Interviewer: Our starting design is a 70-residue minibinder: PPSPEDKRLFFAVMVKLFTAYLMGRETEARYRAMLTDEEWAWLQRNRPLVDRAMEGFKAGVSYLRYLALQ

Its target is thioredoxin: MEVTEQNKAKVVVIDSFQSWESHVTQASNQNSPVVVHFTASWCMPSVAMTPVFEELASSYPDVLFLSVDVDEVKEVATRMDVKAMPTFLFLKNGATLDKVVGANPEEIKKRIDGLAESNRVSLA

Backbone model:
Amino acid sequence: MEVTEQNKAKVVVIDSFQSWESHVTQASNQNSPVVVHFTASWCMPSVAMTPVFEELASSYPDVLFLSVDVDEVKEVATRMDVKAMPTFLFLKNGATLDKVVGANPEEIKKRIDGLAESNRVSLA
Amino acid sequence: PPSPEDKRLFFAVMVKLFTAYLMGRETEARYRAMLTDEEWAWLQRNRPLVDRAMEGFKAGVSYLRYLALQ
């Protein structure tokens, strides 16, 4: 049995509006939170956050991590009202829960940890 | 006036140094390992500029003006 899905992507790179819609809808159907890195190749702090975001994705396998280049997929950036780089959006059930602007790994981790803590409460 | 090559090297060096900062691994040895020979040499020639720029980015000088320039 050969399965390459384990090595596919800890961060899914979005290359079209259709791909964006598909992944967000699938995550919503599975009640999976989504974290989106809006980046641009000309923005040094955005590019520098890429390996940080990949490490976060490895640490939270129940969260879907997406990457969107705002110049390559302008429709997504426009619809999500992304005006600055980097921007991180936190989605659940198709709704934006929070937004972090700037390269701030601790702030992003704190928000993801909050989502994980909410999931633990389901034990009651 | 800064050449296109200086702009390119500035960006490449800054990305690598800022990545090291974000990961909590700021050492000269790490910088030497991350940078190409050309980038390293450029950093040596331009260290005061780079250090000042790093201080600005660490202080959270915003890129909030991405769309405001249009």

How does the binder sit?

Designer: The structures and outcomes here are a model's predictions, plausible but unverified by experiment. In binder helix 1, F11, M14, V15 and F18 surround target M44. Binder T19 hydrogen-bonds to target A48's backbone, while binder L22 nestles among target A48, M49, V52, A103 and P105. Binder R25 forms a salt bridge with target E55. F57 in binder helix 3 and the binder's tail loop add further packing.

Interviewer: Do the binder substitutions V61A and S62T strengthen binding?

Designer: Yes, predicted binding strengthens. Neither tail position had a steady contact before. Now A61 grazes target P45 and T62 rests against target G102. Threonine's extra methyl may help, though the substitutions' effects can't be separated. Both enter the parent sequence, the best design so far, on which each new variant builds.

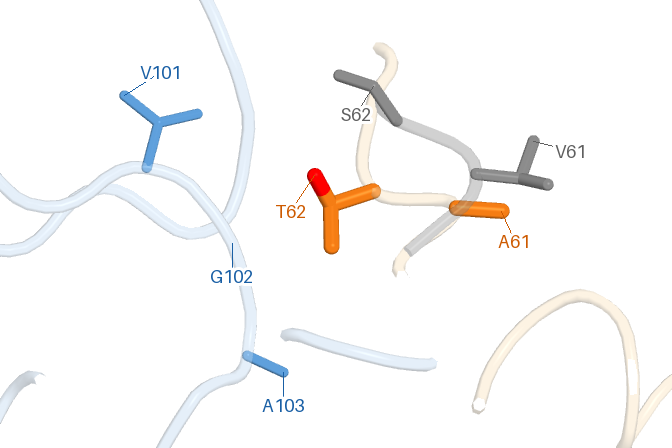
S62T and V61A near target V101, G102 and A103, with old side chains gray, new ones orange and target residues blue. Each close-up shows one of several predicted models, with close polar atoms joined by dashes; some don't hold up in repeat predictions, and the text doesn't count them.

Interviewer: What does L64F do to binding?

Designer: It strengthens predicted binding and is kept. In the parent sequence, this tail leucine touches target W42 and C43. Phenylalanine retains both, reaches target P45 and makes a backbone hydrogen bond with target M85. Binder Y66 also gains a hydrogen bond to target V70's backbone. The broad ring probably covers this nonpolar patch better.

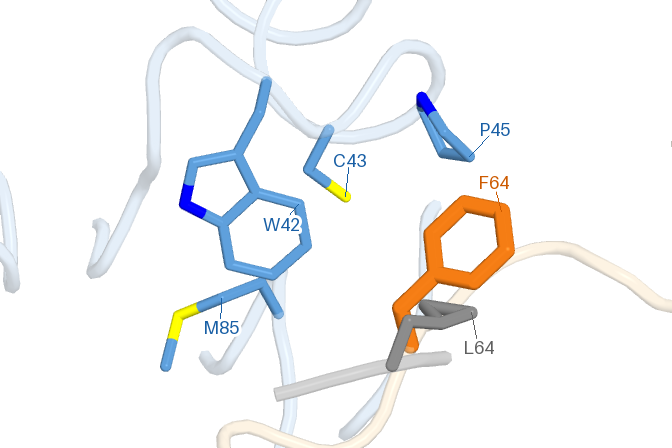
L64F beside target W42, C43, P45 and M85.

Interviewer: How do F11Y and R65G affect recognition of the target?

Designer: Predicted recognition suffers badly. F11 lies against target W42, C43, M44 and V47. Tyrosine keeps only M44 and hydrogen-bonds to target S41's backbone. In the tail, R65 brushes target W42, K83 and A84, and glycine only A84. The binder shifts, losing hydrogen bonds from its T62 and Y66. The added hydroxyl or a floppier tail could be responsible.

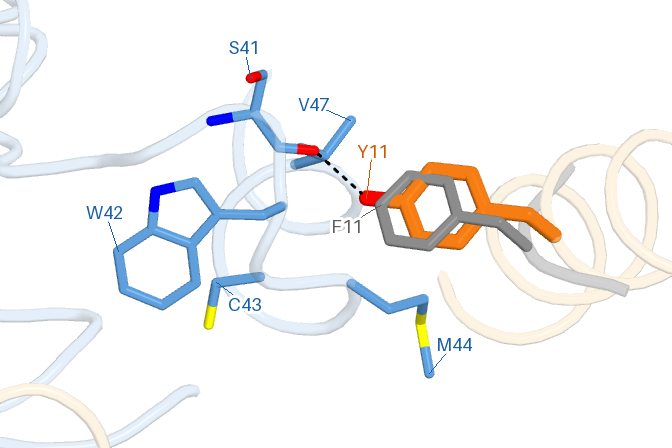
F11Y with target S41, W42, C43, M44 and V47.

Interviewer: Will M14W and Y66E let the binder engage more strongly?

Designer: No, far less strongly in the model, with no reliable placement. In the parent sequence, M14 touches target M44, and Y66 lies against target W42, V70, K83 and M85 while hydrogen-bonding to target D71. Tryptophan may crowd the interface, or glutamate may be repelled by that aspartate.

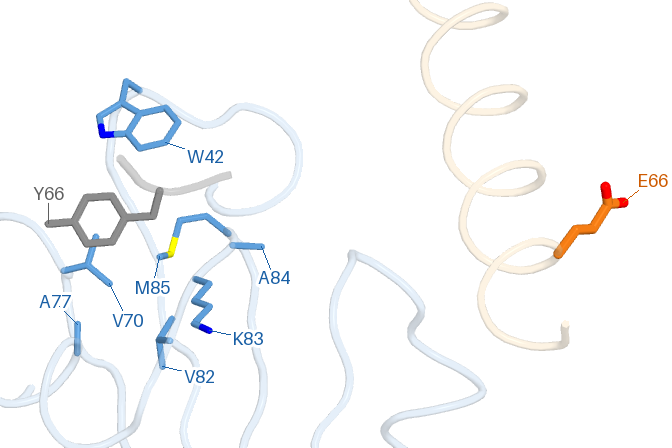
Y66E laid onto the earlier design's pose, near target W42, V70, K83 and M85.

Interviewer: Do F18H and Y66L strengthen binding?

Designer: No, predicted binding gets much weaker. Histidine keeps F18's contacts with target P45 and A48 but loses target M44. Leucine holds none of Y66's contacts, and the binder moves. Either loss could matter.

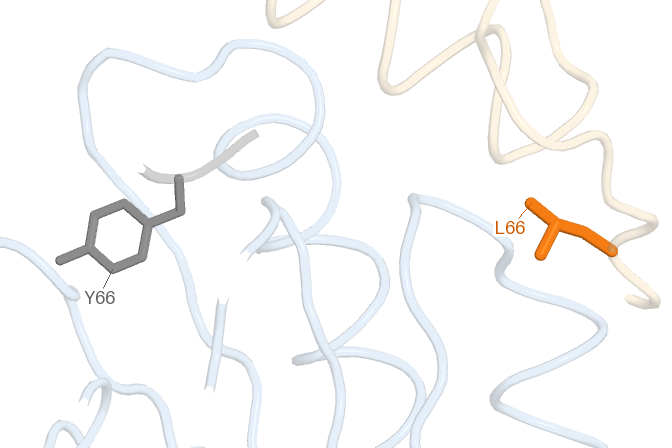
Y66L, with the old binder laid onto the new pose.

Interviewer: What do F18W and R25F do to binding?

Designer: They weaken predicted binding greatly. Tryptophan touches the same target residues as F18, while F25 gives up the salt bridge to target E55. Binder F11, M23 and T62 lose some packing, so the larger ring may disturb the fit, although its effect isn't isolated.

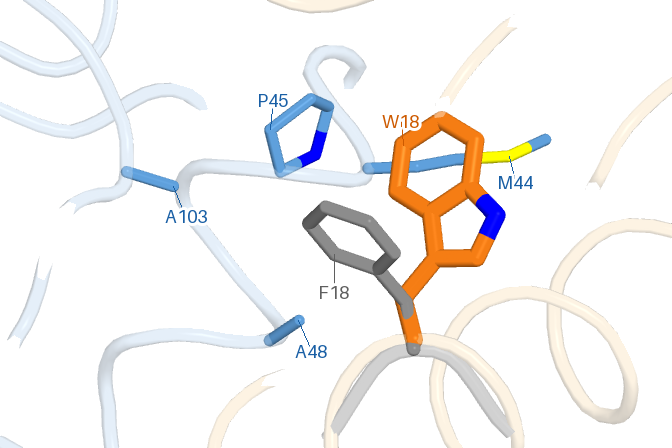
F18W beside target M44, P45, A48 and A103.

Interviewer: I wonder how M23R affects recognition.

Designer: Recognition is predicted to suffer. M23, in helix 1, lies against target P51, V52 and E55. Arginine trades that packing for a salt bridge with E55, and binder T62 loses its backbone hydrogen bond to target A103. An exposed charge pair probably can't repay the lost nonpolar contact.

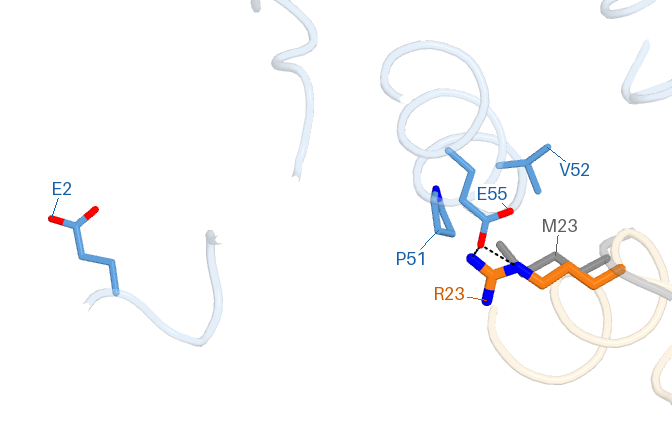
M23R near target P51, V52 and E55.

Interviewer: Will Y66R and L69V let the binder engage more strongly?

Designer: No, about as strongly by prediction, so the parent sequence stays. Arginine loses tyrosine's contacts with target W42, V70 and D71, but keeps those with target K83 and M85 and hydrogen-bonds to target V82's backbone. Valine drops L69's contact with target T78. Arginine's long chain and polar tip may partly stand in for tyrosine.

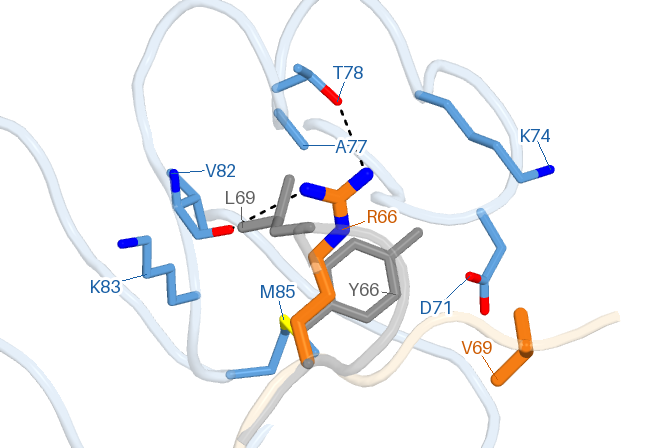
Y66R and L69V with target D71, T78, V82, K83 and M85.

Interviewer: Does R30T strengthen binding?

Designer: No, predicted binding stays about the same, and the substitution isn't kept. Neither side chain at this helix 2 position steadily touches the target, which probably explains it.

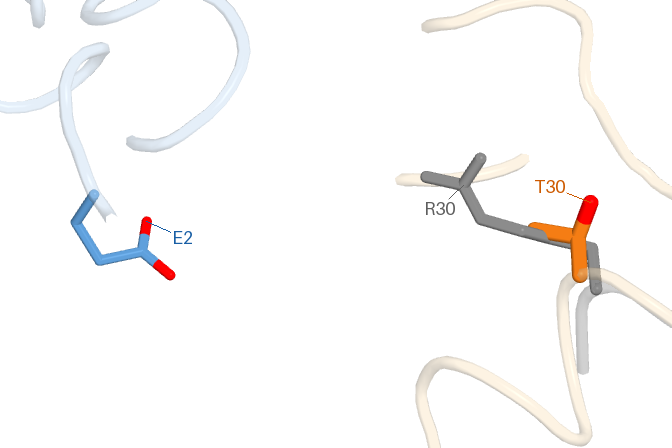
R30T with target E2.

Interviewer: What do L22I and L69S do to binding?

Designer: They sharply weaken predicted binding, leaving no dependable pose. L22 fills a nonpolar hollow in the target, where isoleucine, branching nearer the backbone, may fit poorly. L69 touches target T78, but the variant with L69V tolerated losing that, so suspicion leans toward L22I.

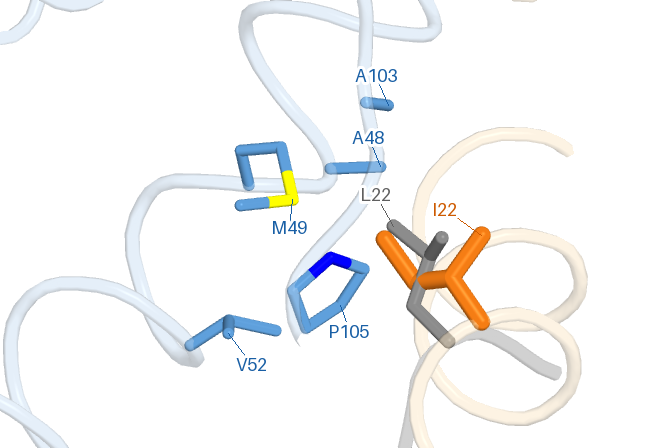
L22I among target A48, M49, V52, A103 and P105.

Interviewer: Can you explain the effect of L22R and Y63R on recognition?

Designer: Modelled recognition suffers severely, and placement is again uncertain. Putting a charge in the hollow that L22 occupies is probably costly. However, the tail's Y63, which rests on target A84 and V101 in the parent sequence, changes too.

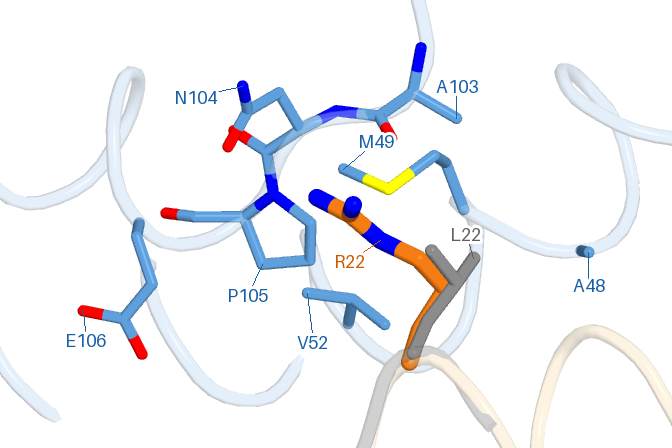
L22R laid onto the earlier design's pose, near target A48, M49, V52, A103 and P105.

Interviewer: Will L43Y and Y63D let the binder engage more strongly?

Designer: Yes, more strongly by prediction, and both join the parent sequence. Binder position 43, in helix 3, has no steady contact before or after, and aspartate gives up Y63's packing. The binder resettles: its F10 and F64 reach target M44, and its V15 reaches target A48. Meanwhile its F11 leaves target C43, and its F18 leaves target P45 and A48. Gathering around target M44 may help, but the contacts don't show which substitution is responsible.

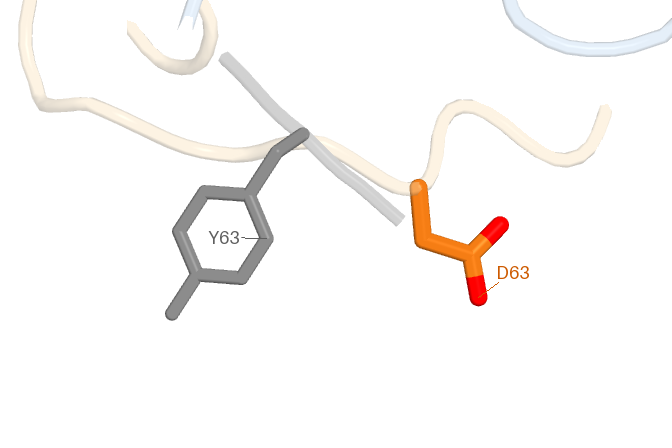
Y63D, with the old binder laid onto the new pose.

Interviewer: Do F10L and F18A strengthen binding?

Designer: No, computed binding gets far weaker. Both helix 1 rings touch target M44. Leucine loses that contact, while alanine keeps it with a much smaller side chain. Binder V15 and L22 also lose some packing. Despite gains by binder F11, F57 and R65, thinner cover over that methionine is a plausible cause.

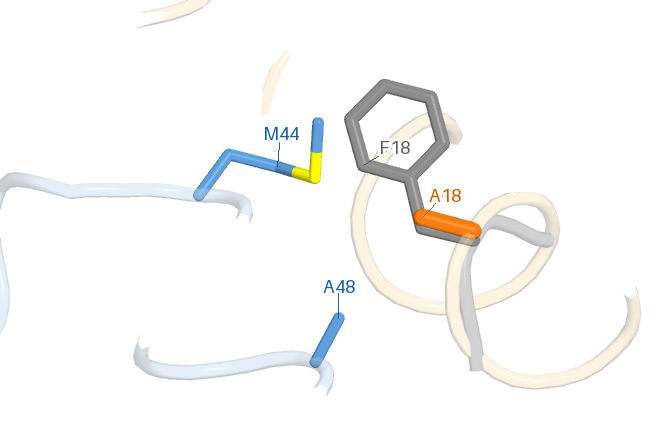
F18A beside target M44 and A48.

Interviewer: What does E5R do to binding?

Designer: It weakens predicted binding. The charge reverses early in helix 1, but neither residue steadily touches the target, so contacts don't explain the result.

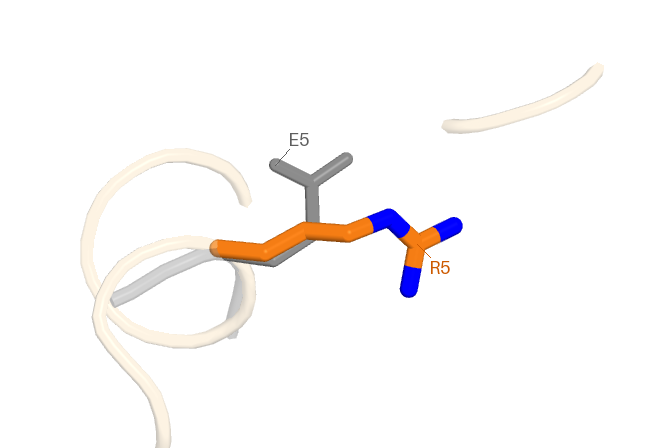
E5R on the binder.

Interviewer: I wonder what F57A means for recognition.

Designer: Recognition is expected to suffer. This helix 3 ring covers target P45 and A103, whereas alanine merely grazes target M44. Binder F11 and F18 regain earlier contacts, and binder F10 loses its own. That rearrangement apparently can't replace the ring.

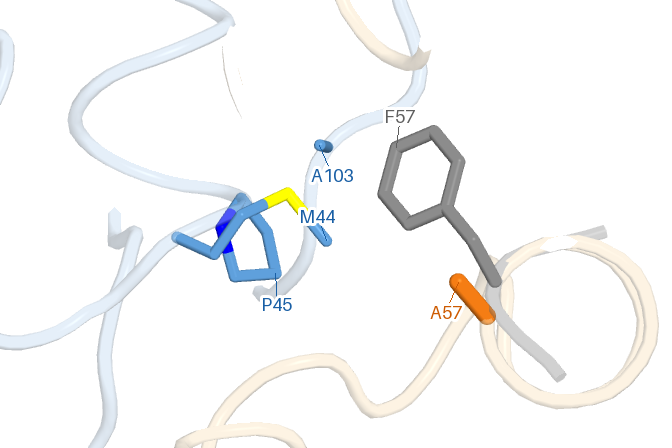
F57A near target M44, P45 and A103.

Interviewer: Will E5R together with R25E let the binder engage more strongly?

Designer: No, about as strongly in the model, so neither is kept. R5 still has no steady contact, and E25 loses the salt bridge to target E55. Since E5R alone fares worse, R25E seems to offset it, for reasons the contacts don't reveal.

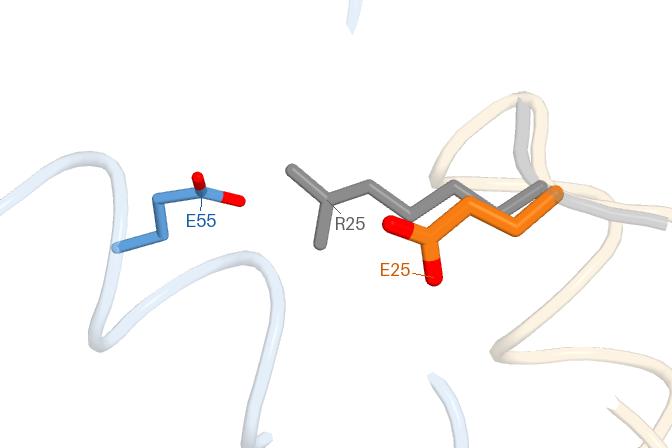
R25E with target E55.

Interviewer: Which design is best overall?

Designer: The one carrying L43Y, V61A, S62T, Y63D and L64F. It has a confidently modelled interface and is predicted to bind far better than the start: PPSPEDKRLFFAVMVKLFTAYLMGRETEARYRAMLTDEEWAWYQRNRPLVDRAMEGFKAGATDFRYLALQ

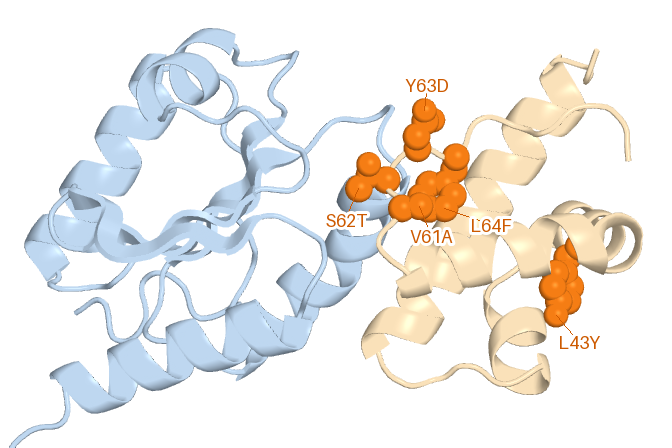
The final complex, with the target pale blue, the binder pale orange and side chains that differ from the start as orange spheres.

Interviewer: So what does this target want from a binder?

Designer: The predictions favor nonpolar cover around target M44, supplied by binder F10, F11, M14, V15, F18 and F64. They favor phenylalanine at binder positions 57 and 64, against target P45, each supported by a single substitution. Binder L22 fills the nonpolar hollow, binder T19 offers a hydrogen bond to target A48's backbone, and binder M23 covers target P51 and V52. Binder R25's salt bridge appears dispensable.

They disfavor arginine at binder position 23, E5R on its own, and trimming F57 to alanine. Changing the size, shape or polarity of binder F10, F11, M14, F18 or L22 also looks risky, though that evidence comes entirely from paired substitutions.